The only tyrosine in this binding site lies in a short loop between two helices, which carry leucines and isoleucines among polar and charged side chains. The target is a DUF4315 family protein from Lachnospiraceae, possibly just one domain of it, and the binder is an 89-residue helical minibinder. Every structure and binding outcome described here is a computer prediction, and none has been measured.

Target sequence: MNRKIKKYLEEIDKTEKKMVELQAYLKGIKAALKEEENNEIIRSIRSKHYNSKELLEVLSGIQNGTVVLSKTGEIQKIEVKKEEPRNERLEKNM

Starting binder: SEEEEEEEEEEEEEEEEEEERSARAFARLYLEVLEMLRDELEEKDEEGNPKVQELLERVDRIKDKVRNGEDALSALISLQKEVQSLIDQ

Computed backbone of the complex, before any changes:
């Protein structure tokens, strides 16, 4: 086998292993973030005594990304103007 | 080899438990909504109203979706609207 080919194959393998490690780390961070967001939501809900409709609206907003934590840790709705980098999410009036 | 495999299984179980705990915290909120809706329906069920019985069966079906990790949001929104409409009568 050509020695440069073998060297590049080894470098590719090493790089792929690093990518797997980084992906696992990122997955862990995303899981921890979601858990902390859920805990903040539970705290806010318990302090506000939401009814079934209000609680469902918050859950719906969290799932679709229209509800976030504010700077003070309170749950807030984002305005419904989603400009995502995806083509289907761009406004047609452009 | 058994000792090494047991250590790996424990680490994988701990990671899965952490992910499941996070998912259960979120699912727990959905289940709390469903329990609230069930209580509201039972307050309206004075004479075995067939609409109330239909909605209670939907509560149980949506609970199964949530417990299975299925997306139940659309069904739950629809259910809550119907329960609210019944309460407002």
């Amino acid at each position: 086998m050509n020695r440069k080919i073998k060297k590049y194959l080894e470098e590719i393998d090493k790089t792929e292993k690093k990518m797997v490690e980084l992906q696992a780390y990122l997955k862990g961070i995303k899981a921890a973030l979601k858990e902390e967001e859920n805990n903040e939501i539970i705290r806010s809900i318990r302090s506000k005594h939401y009814n079934s409709k209000e609680l469902l609206e918050v859950l719906s907003g969290i799932q679709n990304g229209t509800v976030v934590l504010s700077k003070t840790g309170e749950i807030q709705k984002i305005e419904v103007k989603k400009e995502e980098p995806r083509n289907e999410r761009l406004e047609k009036n452009m | 080899s058994e000792e090494e495999e047991e250590e790996e299984e424990e680490e994988e179980e701990e990671e899965e438990e952490e992910e499941e705990r996070s998912a259960r915290a979120f699912a727990r909120l959905y289940l709390e909504v469903l329990e609230m809706l069930r209580d509201e329906l039972e307050e309206k069920d004075e004479e075995g109203n067939p609409k109330v019985q239909e909605l209670l069966e939907r509560v149980d079906r949506i609970k199964d979706k949530v417990r299975n990790g299925e997306d139940a949001l659309s069904a739950l929104i629809s259910l809550q609207k119907e329960v609210q409409s019944l309460i407002d009568q």

At the outset, the binder's first helix runs along the site, and its third helix meets the target around L56. Each mutant is made from the best design so far and compared with it.

The first change is L29→I, in the binder's first helix, where the leucine rests against the target's I42, I45 and L59. Its predicted effect is to reduce binding. The mutant has no reliable pose, so its contacts are unknown. Isoleucine branches next to the backbone and may fit this hydrophobic patch less easily.

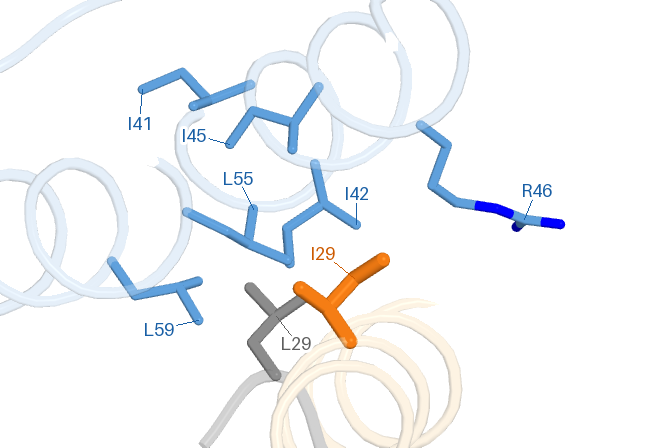
L29→I beside I42, I45 and L59, with the old side chain gray, the new one orange and target residues blue. Here and below, any dashes link polar atoms that lie close in one sampled model; the text goes by what most predictions agree on, which may be fewer bonds.

One turn along the helix, V33→M replaces a valine that touches the target's L55 and L56. In predicted binding, this mutant underperforms the starting design. Again no dependable pose emerges. Methionine is hydrophobic too, but it may be too long for the space beside these leucines.

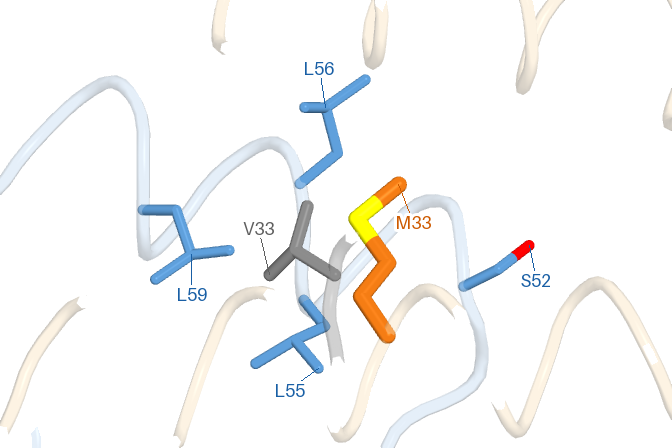
V33→M near the target's S52, L55, L56 and L59.

L29→F puts an aromatic ring in place of the leucine that meets the target's I42, I45 and L59. The change is predicted to weaken binding, and the starting design stays. The placement of the binder is uncertain, but a rigid ring may be hard to accommodate among these aliphatic side chains.

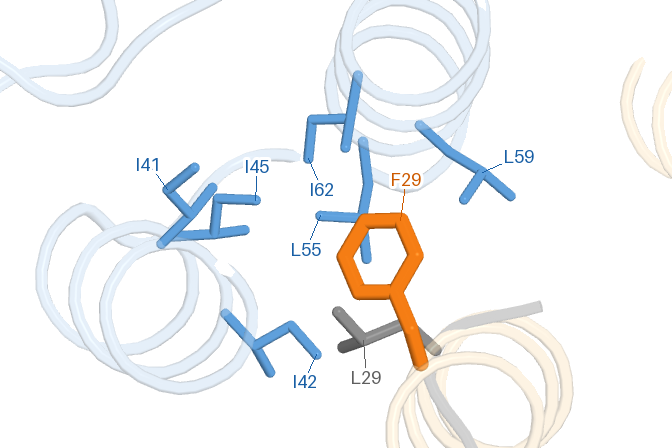
L29→F among the target's I42, I45, L55, L59 and I62.

F26→K exchanges a first-helix ring, lying against the target's N38, L59 and I62, for a flexible, charged chain. What this does to predicted binding is improve it, and K26 is carried forward. The lysine keeps only the contact with L59, but the whole binder shifts. Its R28 gains a salt bridge with the target's E35, a hydrogen bond to N39 and contact with I42. Removing the ring may let the helix settle into a better position.

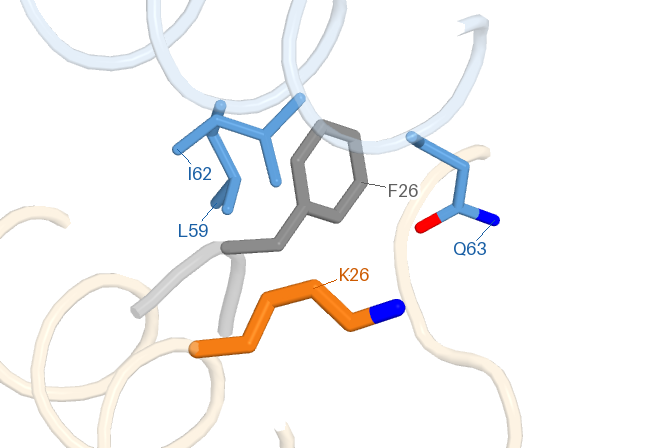
F26→K near the target's L59, I62 and Q63, with the old binder superimposed on the new pose.

Further down the first helix, M36→L changes a methionine touching the target's S52 and L55. The mutant is predicted to outperform the best design so far, and takes its place. Leucine keeps those contacts and adds the loop residue N51. The binder's E40 also gains a hydrogen bond to the backbone of the target's S52, and its Q80 comes against that serine. A more compact side chain seems to let this end sit closer.

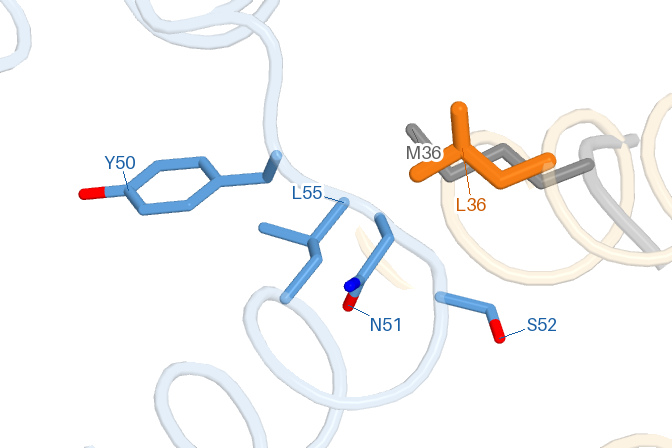
M36→L beside the target's Y50, N51, S52 and L55.

L36→V/E40→K/Q80→M alters three binder residues around the target's S52. L36 touches N51, S52 and L55, E40 hydrogen-bonds to the serine's side chain and backbone, and Q80, on the third helix, contacts S52, K53 and L56. Together the changes weaken predicted binding sharply, leaving no trustworthy pose. Lysine cannot accept hydrogen bonds as glutamate does, which may contribute, but the three effects cannot be separated.

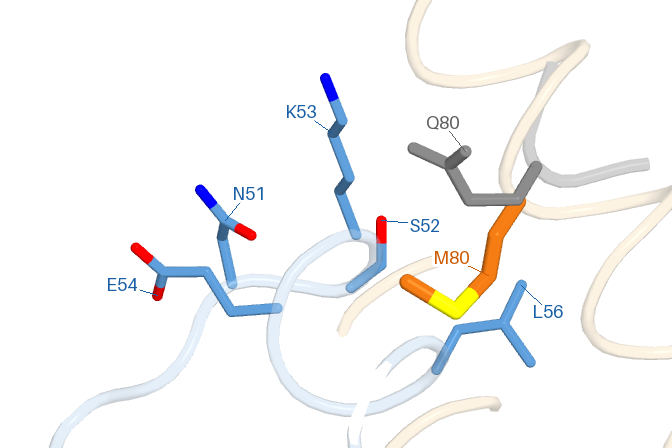
Q80→M near the target's S52, K53 and L56, with the mutant overlaid on the earlier design's pose.

In Y30→A/D39→E, both in the first helix, the tyrosine lies against the target's L59 and hydrogen-bonds to Q63, while the aspartate has no lasting contact. The pair does essentially nothing to predicted binding and is not kept. A30 only grazes L59, E39 stays unengaged, and the binder's R28 loses its bond to the target's N39. New contacts may compensate: the binder's R24 pairs with the target's E37, K26 reaches I62, and L73 reaches L59.

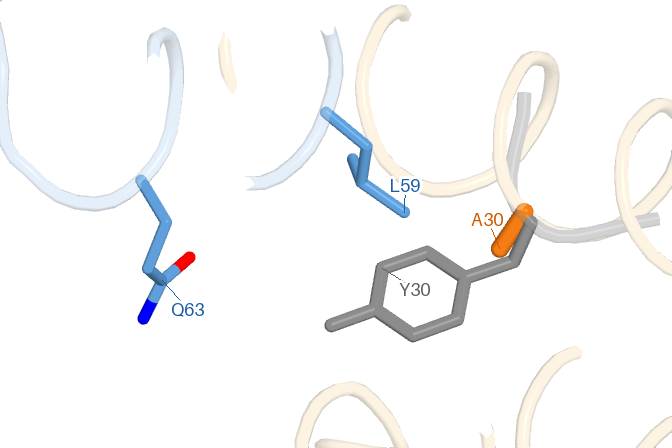
Y30→A next to the target's L59 and Q63.

R28→K swaps one positive first-helix residue for another, where the arginine touches the target's N38, N39 and I42 and hydrogen-bonds to N39. Computed binding parallels that of the best design so far, so arginine stays. Lysine loses N39 but still lies along N38 and I42, suggesting that the long stem matters more than the hydrogen bond.

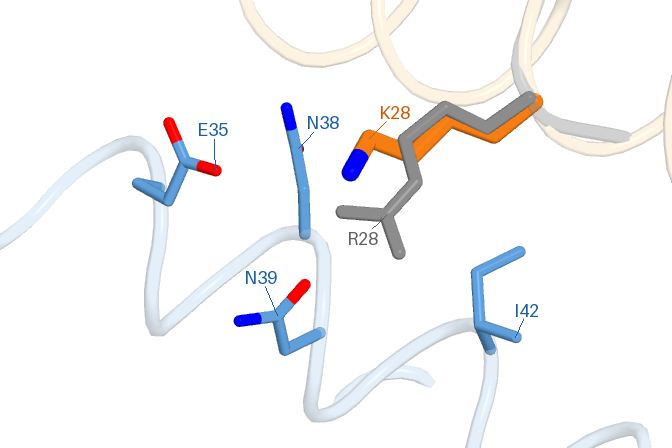
R28→K near the target's E35, N38, N39 and I42.

E40→N shortens and neutralizes the binder's glutamate that hydrogen-bonds to the side chain and backbone of the target's S52. This is expected to weaken binding, and the change is dropped. The asparagine scarcely reaches the serine, the binder's V33 loses the target's L56, and L36 loses N51 and L55. A carboxylate suits the exposed backbone at the start of a target helix, and it probably holds the neighboring hydrophobic contacts in place.

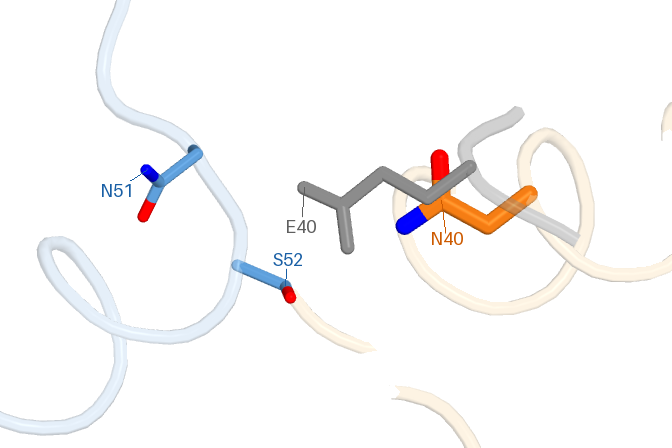
E40→N beside the target's N51 and S52.

V33→I/L36→F/D71→N enlarges two first-helix residues and neutralizes a loop aspartate that has no stable contact. V33 touches the target's L55 and L56, and L36 touches N51, S52 and L55. The modelled effect is a large loss of binding, with no credible pose. The ring may crowd the target's loop, though no single change can be blamed.

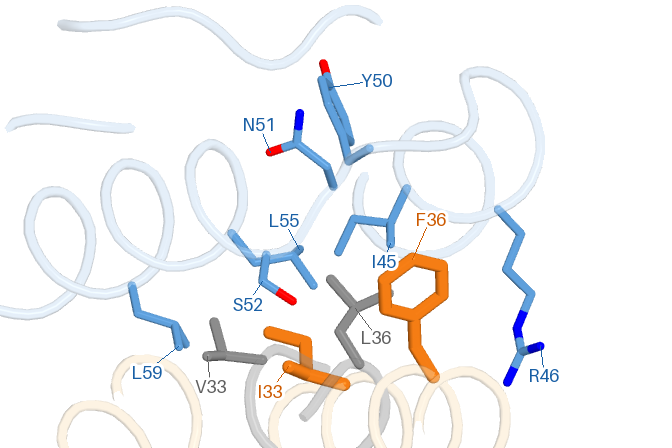
L36→F and V33→I near the target's Y50, N51, S52, L55 and L59.

L36→T places a small, polar residue where the binder's leucine meets the target's N51, S52 and L55. This mutant underperforms the best design so far in predicted binding and is set aside. Threonine keeps the same neighbors, and the binder's Q80 even gains a hydrogen bond to S52, so the contacts do not explain the loss. Leucine may simply fill the space better than either threonine or methionine.

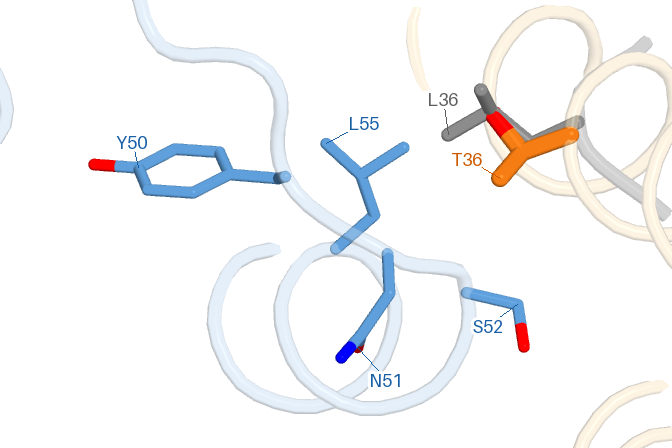
L36→T with the target's Y50, N51, S52 and L55.

A25→L/V33→I adds bulk at two first-helix positions: the alanine only brushes the target's N38 and I41, and the valine touches L55 and L56. The pair strengthens predicted binding, and both changes are kept. L25 nestles against N38, I41 and I42, while I33 adds L59. The binder's E18 forms a salt bridge with the target's K34, and R21 engages K34 and N38, although R28 leaves N38 and E32 leaves L55. Better filling of the hydrophobic surface is the likely reason, with neither change isolated.

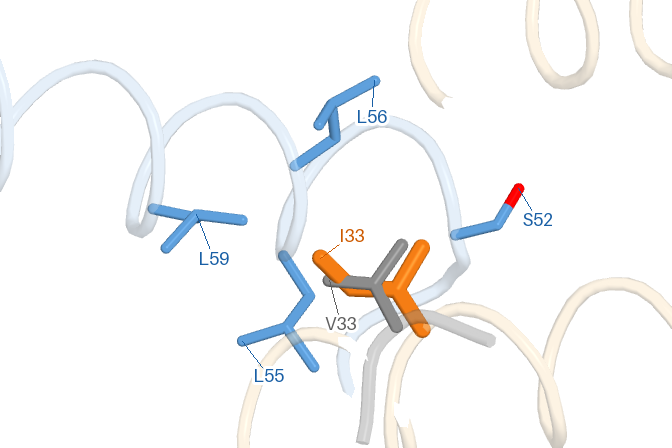
V33→I beside the target's S52, L55, L56 and L59.

E17→M/S22→M/V83→A comes next. On the binder's first helix, E17 touches the target's K34 and S22 has no regular partner; nor does V83 on the third. The predicted result is improved binding, and all three are carried forward. M17 lies across the target's K30, A31 and K34, M22 just brushes I62, and A83 remains out of contact. The binder's R21 gains a salt bridge with the target's E37 and Q80 a hydrogen bond to S52, though E18 now sits near the like-charged E37. Methionine plausibly suits the greasy stems of the lysines, but the gain belongs to the set.

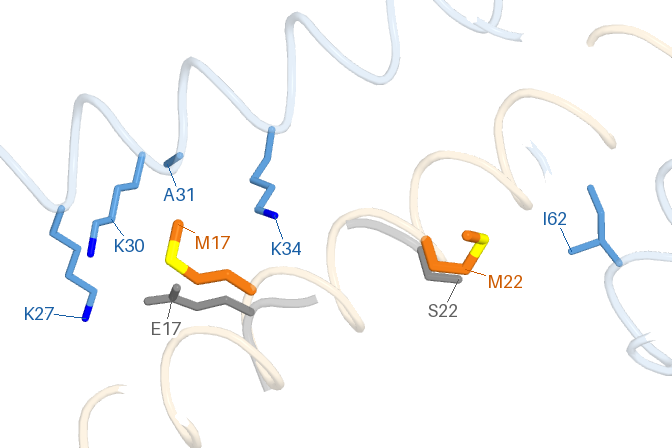
E17→M and S22→M with the target's K27, K30, A31, K34 and I62.

R21→D/L29→M/E40→Q spans the first helix. R21 pairs with the target's E37, hydrogen-bonds to N38 and lies against the like-charged K34. L29 touches L59, and E40 bonds to S52. Modelled binding falls short of the best design so far, and the mutant is discarded. M29 adds I45 and I62, but D21 retains only K34, and Q40 loses the bond to the serine's backbone. The binder's E14 also loses its salt bridge with the target's K30, and M17 slips off K30 and A31. Loosening both ends probably outweighs the added contact in the middle.

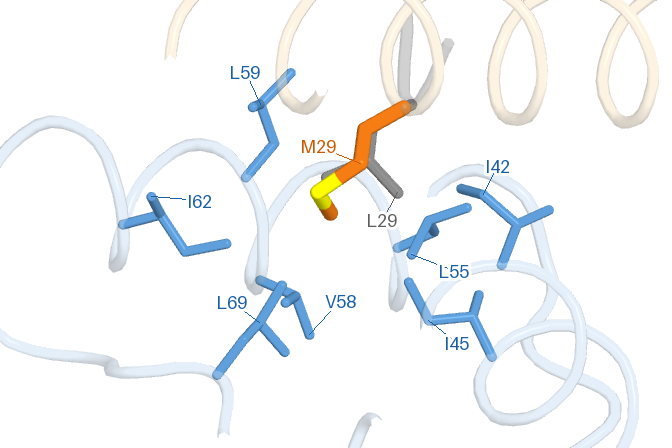
L29→M among the target's I45, L55, L59 and I62.

R21→A/E40→I/Q80→F makes three polar binder residues nonpolar. R21 engages the target's K34, E37 and N38, E40 and Q80 both hydrogen-bond to S52, and Q80 also touches K53 and L56. The combination greatly weakens predicted binding, and no convincing pose is found. None of the new side chains can form hydrogen bonds, a likely cause, though their separate shares are unknown.

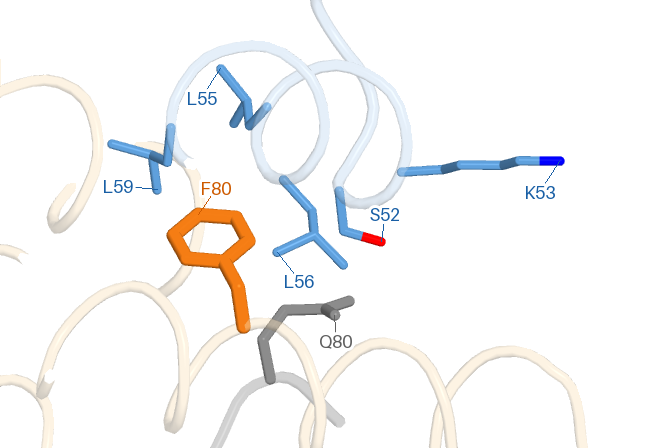
Q80→F near the target's S52, K53, L55 and L56.

K26→E reverses the charge of a first-helix residue that now touches and hydrogen-bonds to the target's Q63. The effect on computed binding is essentially nil, so lysine remains. Glutamate also bonds to Q63 and touches L59 and I62, while the binder's L29 gains the target's I42 and L73 loses Q63. Either charge seems acceptable here, consistent with the earlier gain coming from removal of the ring.

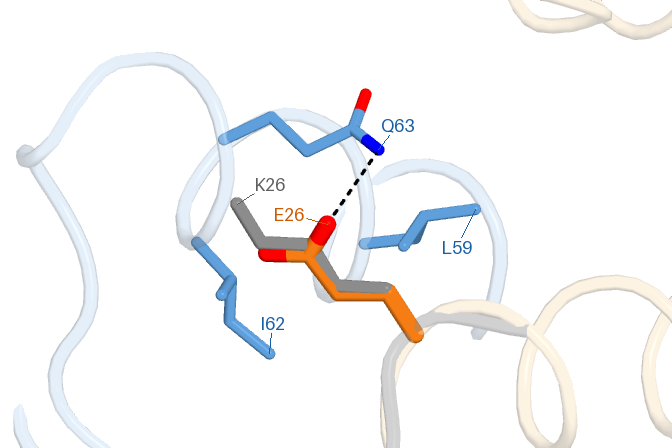
K26→E near the target's L59, I62 and Q63.

L29→W puts the largest side chain in place of the binder's leucine that rests on the target's L59. The mutant is predicted to underperform the best design so far and is not adopted. Tryptophan reaches I45, L55, V58, L59, I62 and L69 and hydrogen-bonds to the backbone of L55. The binder's E32 gains contact with the target's R46, but K26 loses its hold on Q63. As isoleucine and phenylalanine also fare worse than leucine, shape probably counts for more here than the extent of contact.

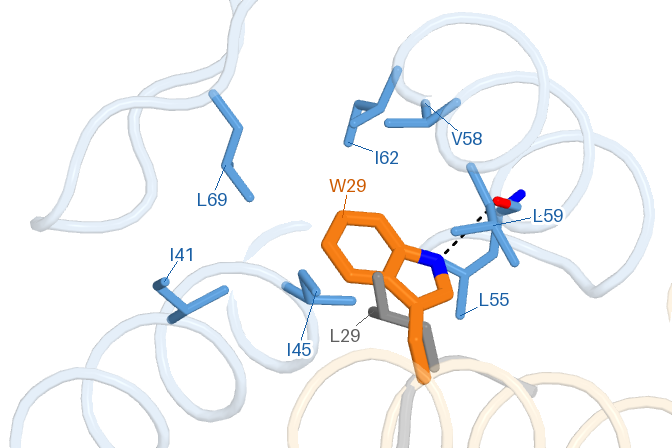
L29→W among the target's I45, L55, V58, L59, I62 and L69.

The best design overall carries E17→M/S22→M/A25→L/F26→K/V33→I/M36→L/V83→A. It is predicted to bind far better than the starting design, and its modelled interface is a confident one.

Final binder: SEEEEEEEEEEEEEEEMEEERMARLKARLYLEILELLRDELEEKDEEGNPKVQELLERVDRIKDKVRNGEDALSALISLQKEAQSLIDQ

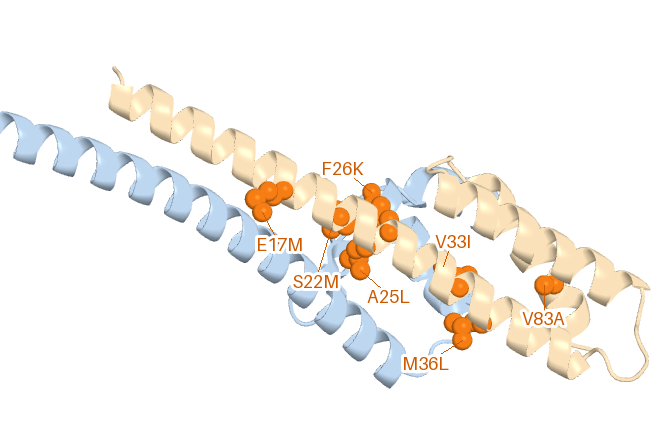
The final complex, with the target pale blue, the binder pale orange and side chains that differ from the start shown as orange spheres.

Against this target, the predictions favor a long helix with an aliphatic center and polar anchors toward both ends. The binder's L25, L29, I33 and L36 cover the target's I41, I42, L55, L56 and L59, with L76 and I77 meeting L56 from the third helix. Leucine is the best residue tried at 29 and 36. Around the target's S52, the favored arrangement is glutamate at 40, supported by Q80. At the other end, M17 lies over the lysine stems, while E14, E18, R21 and R24 pair with the target's K30, K34, E37 and E35, respectively, though none of these is tested alone. Position 26 accepts a flexible side chain of either charge, and 28 takes arginine or lysine. The predictions argue against aromatic rings at 26 and 29, isoleucine at 29, methionine at 33, threonine at 36, and changes that strip the hydrogen bonds to the target's S52.